User: A histidine sits in a loop just ahead of an arginine-rich helix on my target, a bacterial protein annotated as a predicted transcriptional regulator. I have a 93-residue minibinder for that site.

Target sequence: MRSQRSHKDRPLYMISVAAQLAGMHPQTLRIYERKRLIKPKRSAGNTRLYSDADIERLRLIQRLTQEEGINLAGVVRILELEDRIECLQAELEQARLELSQAERRLAMEIQRMRQSMRADIVHIPRGGIVRRGD

Starting binder: EEYDYFNKEPEEKEITVNGKKYKLTIFPYKGKPPKTDPVLASSHIIVKGKEYLLVTFLENGKIYYYLWPANDDYDDDDIIEAISLEEAISKLQ

The two are predicted to dock like this:
């Protein structure tokens, strides 16, 4: 589940391509970076490179401003809340995995205890029929 | 170089800031911004032999002028913000 998000974070696009993919003027991307709405990575040559995740964020910003009429200050807040929700969802999933693993270990321990108790059935000779334990 | 969107035919403009004259060589953006884009206009300009990007930007019903060096080596904190072209030019170092 985590590798898909890692792939989306790879810096792939220069500003001209990123702008084209997002349907924006290239300089809008620079101004949005100044306003901390996006943070592209830098190449070894100090060139800005945008990821698929950056493109998705740019498209969301466009939708919030154009379709919902939200100003940029409000968009910043929405993006922060979405980042927090994503973090909380990851924490919840990790907690669920840890609980599932603990439940499986407990079930295995209970099964081991049951097998040990069955092995403790004692043969009792009484001059009659004796039940053989399993 | 990395901004091949601008016209190659320059326009000349002269402004006066604090009694000093500045000659601007302006290369307007070759394409038009999408109709709904907050960038209203952009230009590659030359002032005192140095190259800058000049952008007009619409935010909350107000027009802002953004000015920064034309290469990608500068920090985004080097972007000058102003309410007029004259103010933007006055902030150049």

How do they meet?

Advisor: All structures and effects here come from calculation, with no experiment behind them. Binder loops surround that histidine, His25, while binder strands cross the target helix bearing Gln27, Arg30, Ile31 and Arg34. An acidic binder loop faces the target's Arg36 and Arg42. Each candidate is compared with the parent sequence, meaning the best design so far.

User: What does D37T/E81Q do?

Advisor: It is predicted to destabilize the complex. Binder Asp37 hydrogen-bonds to the target's Thr28 and His25 backbone, whereas threonine only grazes target Gln66. Position 81 makes little contact either way, so the lost hydrogen bonds are the likelier cause.

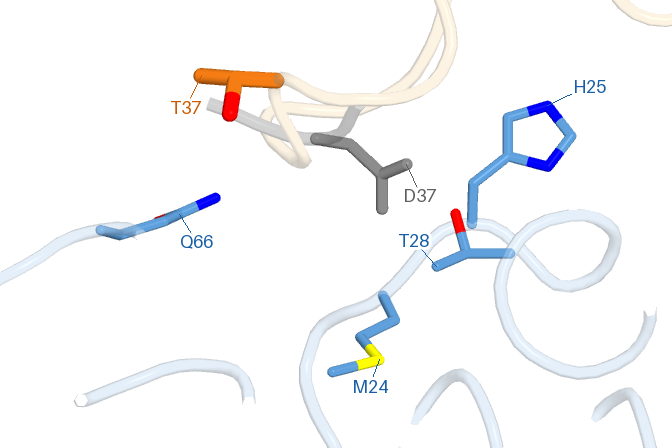
D37T near target His25, Thr28 and Gln66, with the old side chain gray, the new one orange and target residues blue. These views use one predicted model apiece and draw its polar contacts as dashes; only those that persist from model to model count as bonds in the text.

User: And Y66W/D77Y?

Advisor: This candidate is expected to be a weaker binder. Tryptophan lies against target Ile31 and Arg34 as binder Tyr66 does, but neighbouring strand residues lose some packing, perhaps displaced by the larger ring. D77Y also removes a salt bridge to target Arg36.

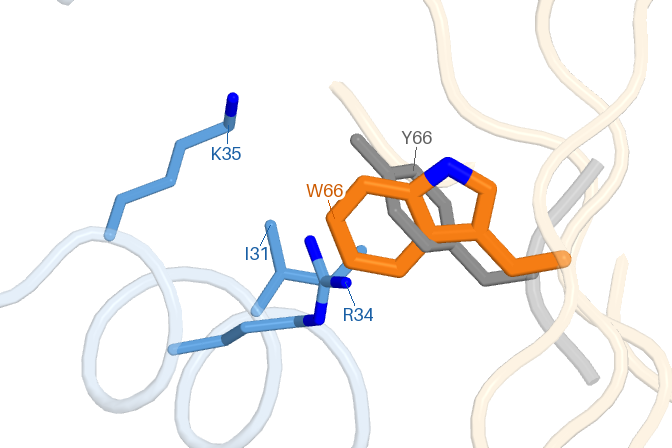
Y66W beside target Ile31, Arg34 and Lys35.

User: How does D72E/Y74H/D76F fare?

Advisor: Predicted binding is essentially unchanged. Binder position 72 gives up its salt bridge to target Arg30, while the backbone at 74 gains hydrogen bonds to target Arg42 and Arg48. Phenylalanine at 76 removes a negative charge beside target Glu33. Gains and losses may cancel.

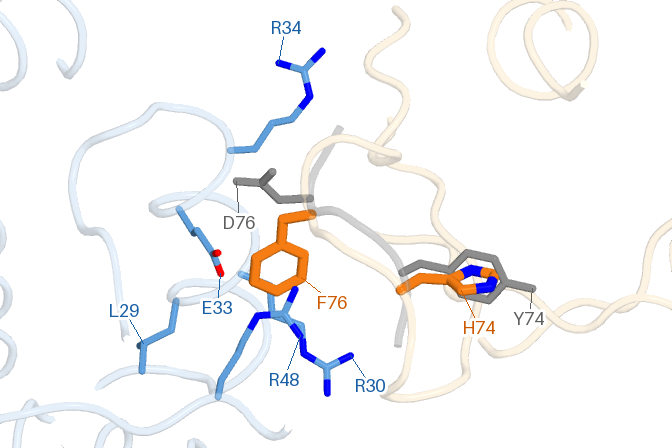
D76F and Y74H with target Arg30, Glu33, Arg34 and Arg48.

User: What about Y5K/D37N/I79Q?

Advisor: It is far less likely to bind, by the model. No reliable pose emerges, so new contacts cannot be read. The substitutions remove the charge of binder Asp37 and the hydrophobic side chain resting on target Arg34, and either could matter.

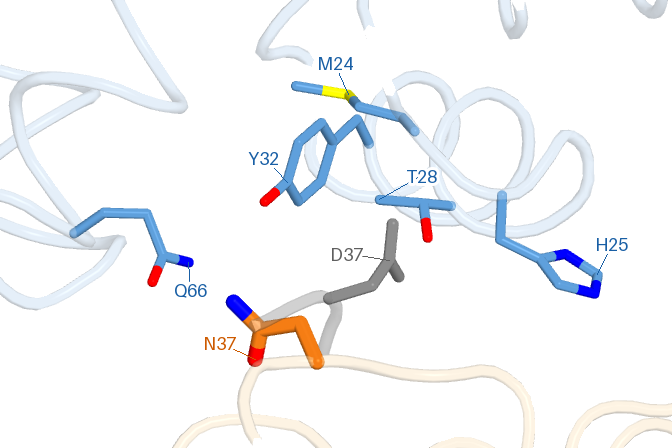
D37N near target His25 and Thr28, with the variant laid onto the parent's pose.

User: What happens with E59D/P69E?

Advisor: The pair is predicted to stabilize the complex and becomes the parent sequence. Binder Glu59 forms a salt bridge with target Lys35. The shorter aspartate instead rests against target Asn71 and Leu72 and hydrogen-bonds to the Leu72 backbone. Binder position 69 has no steady contact before or after, though an indirect contribution is possible.

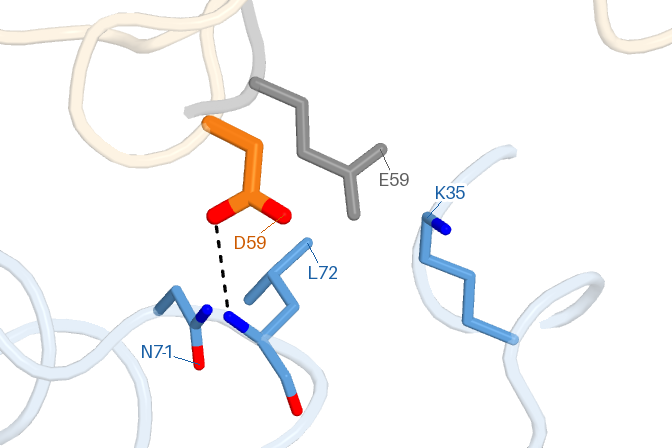
E59D among target Lys35, Asn71 and Leu72.

User: And P34V/D37N/W68Q?

Advisor: The calculation strongly disfavors it, and the binder has no dependable placement. W68Q removes a ring that covers target Gln27 and Arg30, and P34V may loosen a binder loop. Both candidates carrying D37N lack a clear pose, which suggests the aspartate's charge matters, although neither isolates it.

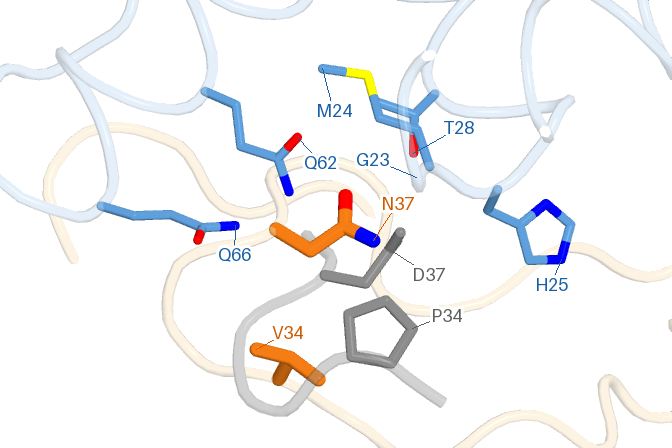
D37N and P34V near target Gly23, His25 and Thr28, with the variant superimposed on the parent's pose.

User: What is the effect of Y5R/F57L/E81D?

Advisor: Predicted binding is sharply reduced. Binder Phe57 spans the target's Thr28, Ile31, Tyr32 and Leu72, a largely hydrophobic patch, while leucine reaches only Ile31. Arginine at 5 loses the tyrosine's contacts around target His25, and the salt bridge from binder position 81 shifts from target Lys35 to Arg34.

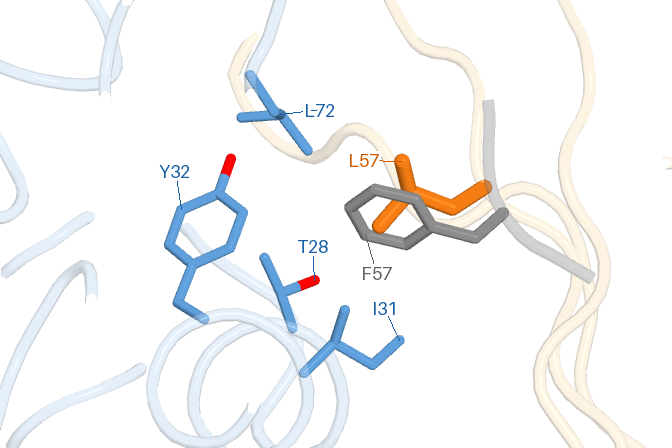
F57L facing target Thr28, Ile31, Tyr32 and Leu72.

User: How about F6L/I79L?

Advisor: The model finds it about as likely to bind as the parent sequence. Binder position 6 has no steady target contact. Leucine at 79 still packs against target Arg34, though it loses the Arg30 contact and the backbone hydrogen bond to Arg34. A similar hydrophobic side chain seems tolerable here.

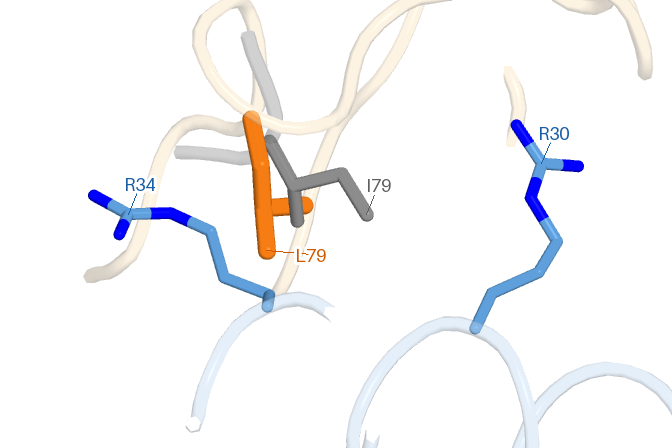
I79L next to target Arg30 and Arg34.

User: What does F57L/D76N give?

Advisor: A weaker binder is expected. Asparagine at 76 removes the like-charge pairing with target Glu33 and hydrogen-bonds to the target's Arg30 backbone, which looks helpful. But leucine at 57 again touches only target Ile31, so the missing aromatic ring probably outweighs any gain.

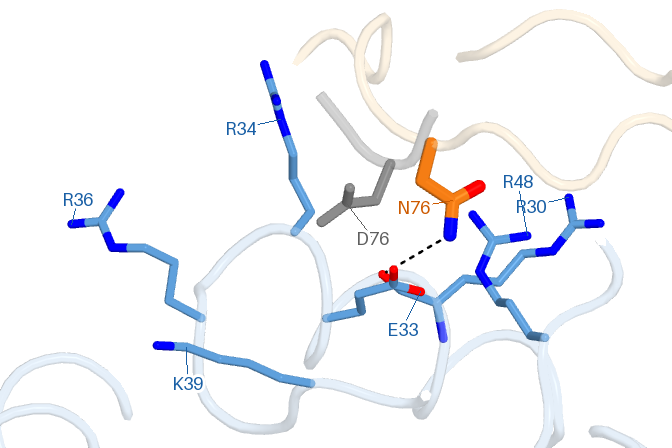
D76N near target Arg30, Glu33 and Arg34.

User: And Y29F/D37Y?

Advisor: These substitutions are predicted to destabilize the complex greatly. Phenylalanine at binder position 29 keeps the contact with target His25. Tyrosine at 37, however, lies against target Thr65, abandoning the hydrogen bonds to His25 and Thr28, and nearby binder residues lose packing. That again points to Asp37 as an anchor.

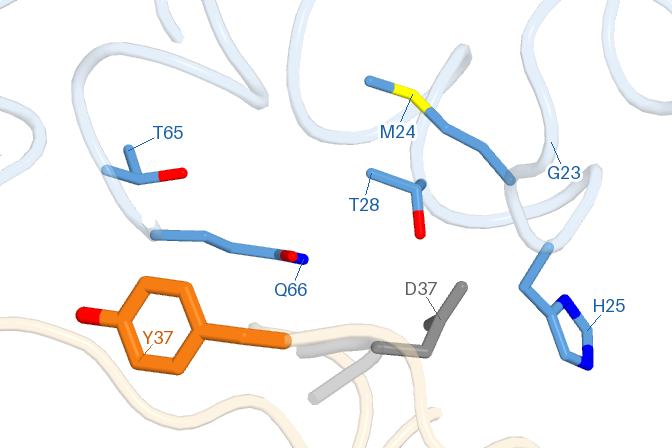
D37Y with target His25, Thr28, Thr65 and Gln66.

User: How does E9N/W68M/D76P compare?

Advisor: It is favored by the calculation and is carried forward as the parent sequence. Proline at 76 packs against target Glu33 and Arg34 without the aspartate's repulsion from Glu33. Methionine at 68 keeps the target Arg30 contact but loses Gln27, and new backbone hydrogen bonds reach target Arg30 and Arg48. Binder position 9 makes no steady contact. Removing the charge at 76 may help, but the earlier candidates that do so show no net gain, so loop shape or the methionine may also count.

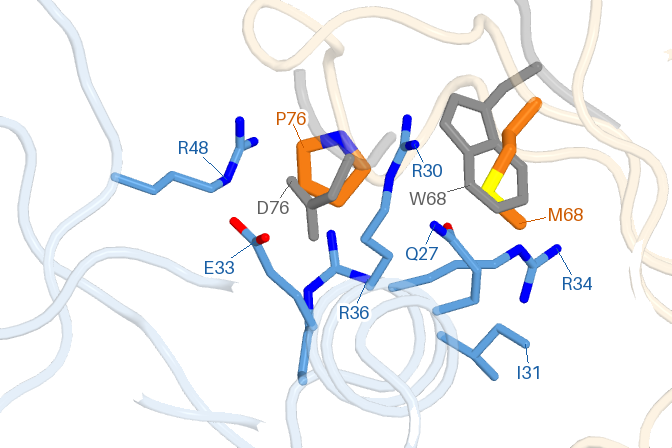
D76P and W68M along target Gln27, Arg30, Glu33 and Arg34.

User: What about Y66H/D73S?

Advisor: This one is much less likely to bind, by the model. Binder Tyr66 packs against target Ile31 and Arg34 and hydrogen-bonds to Lys35, but the smaller histidine keeps only Ile31. Serine at 73 loses the aspartate's salt bridge to target Arg42 and hydrogen bond to Asn46. Either loss could be responsible.

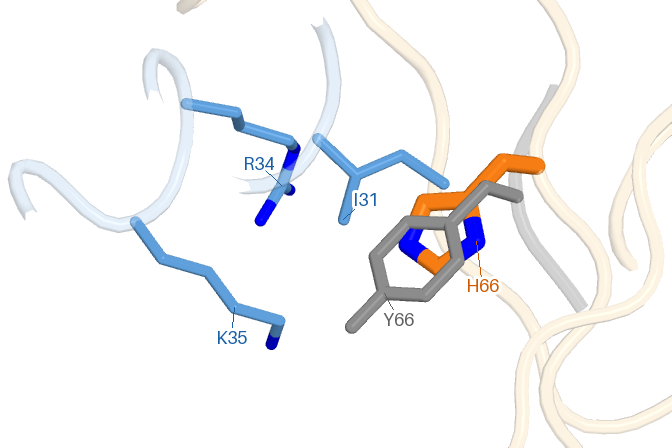
Y66H beside target Ile31, Arg34 and Lys35.

User: And T36L/D59T/Y74E?

Advisor: Predicted binding is reduced. Binder Tyr74 lies against target Arg30 and Arg48 and hydrogen-bonds to Glu33 and Arg48. Glutamate gains a salt bridge to Arg30 and keeps the backbone bond to Arg48, but loses the ring's contacts. Threonine at 59 hardly reaches target Leu72. Leucine at 36 still bonds to target Gln66 through the backbone, making it the least obvious cause.

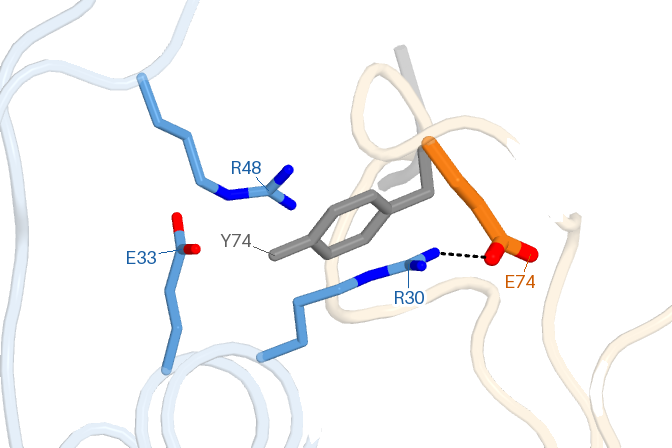
Y74E among target Arg30, Glu33 and Arg48.

User: What comes of P33I/V55A?

Advisor: It is expected to be a stronger binder and takes over as the parent sequence. Isoleucine at 33 packs against target His25, which the proline only brushes. Alanine at 55 keeps the contact with target Gln27, and its smaller size may let the surfaces settle together. Elsewhere, binder Glu2 gains a salt bridge to target Arg30, and binder Pro38 meets target Tyr32. Neither substitution can be credited alone.

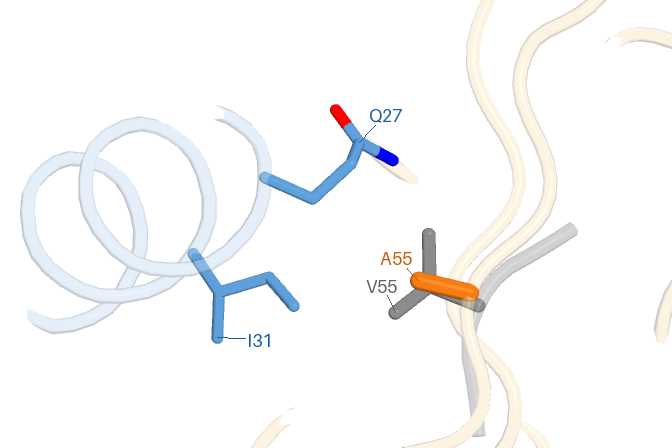
V55A opposite target Gln27 and Ile31.

User: How does T36D/D59E do?

Advisor: The calculation shows no real preference, so the parent sequence stays. Aspartate at 36 keeps the contacts with target Gln66 but loses a hydrogen bond to Gln62. In this parent, binder Asp59 forms a salt bridge with target Lys35 and touches Leu72, and glutamate does the same. Either acid seems to serve in this setting.

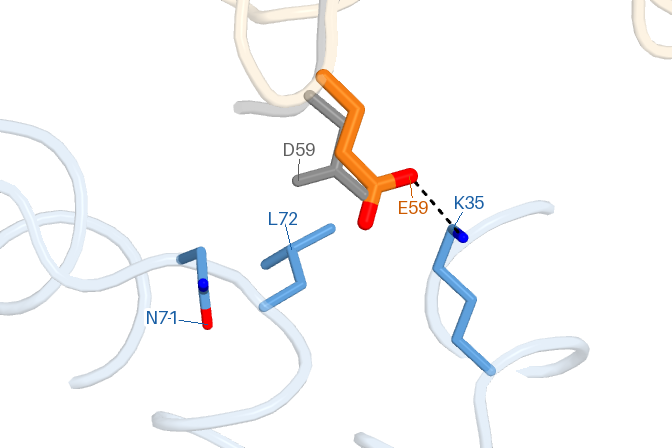
D59E near target Lys35, Asn71 and Leu72.

User: And V39W/I79M?

Advisor: A much weaker binder is predicted. Binder Val39 nestles among target His25, Gln27 and Thr28. Tryptophan loses Thr28 and other binder contacts nearby disappear, suggesting that it is too bulky. Methionine at 79 keeps the isoleucine's contacts and adds target Ile31, so the tryptophan is the likelier cause.

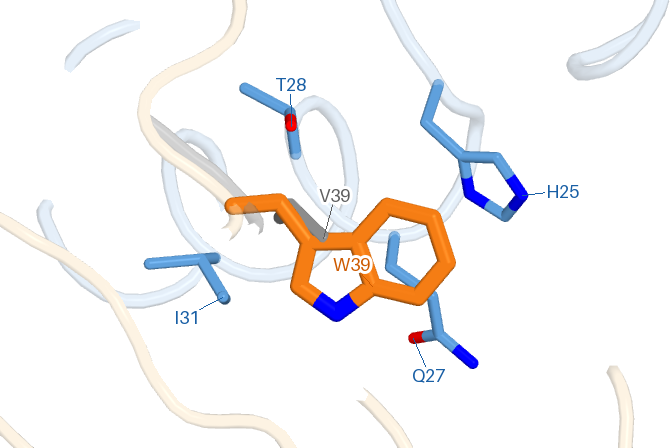
V39W against target His25, Gln27, Thr28 and Ile31.

User: Which design is best overall?

Advisor: The one carrying E9N/P33I/V55A/E59D/W68M/P69E/D76P. Its predicted binding is greatly improved over the start, and its interface is modelled with confidence.

Final binder: EEYDYFNKNPEEKEITVNGKKYKLTIFPYKGKIPKTDPVLASSHIIVKGKEYLLATFLDNGKIYYYLMEANDDYDPDDIIEAISLEEAISKLQ

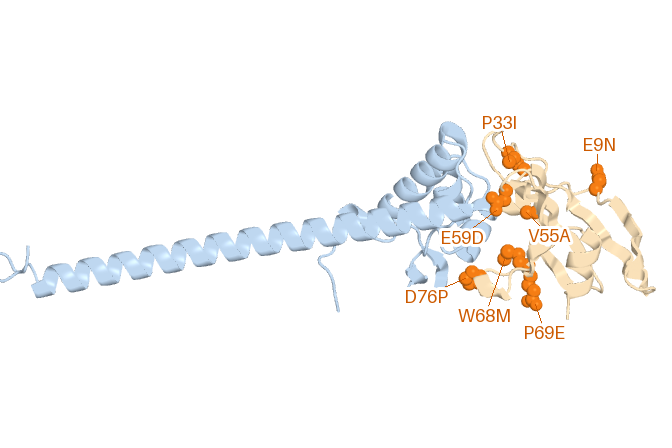
The final complex, with the target pale blue, the binder pale orange and side chains that differ from the start as orange spheres.

User: What does this target want from a binder?

Advisor: Most substitutions come in groups, so these preferences are inferences. Around the target's His25 and Thr28, the predictions favor aspartate at binder position 37 as a hydrogen-bond acceptor, with compact hydrophobic side chains nearby: Ile33, Val39 and Ala55. Over the target's Ile31, they favor phenylalanine at 57, reaching target Tyr32 and Leu72, and tyrosine at 66, reaching target Arg34 and Lys35.

Along the target's basic face, they favor binder acids at 59 for Lys35, at 73 for Arg42 and at 77 for Arg36. Binder Met68, Tyr74, Pro76 and isoleucine or leucine at 79 supply packing against the long arginine side chains.

The predictions argue against replacing binder Asp37, even with asparagine, shrinking Phe57, swapping Tyr66 for tryptophan or histidine, putting a large ring at 39, or stripping the acids at 73 and 77. An acid at 76, next to the target's Glu33, also appears best avoided.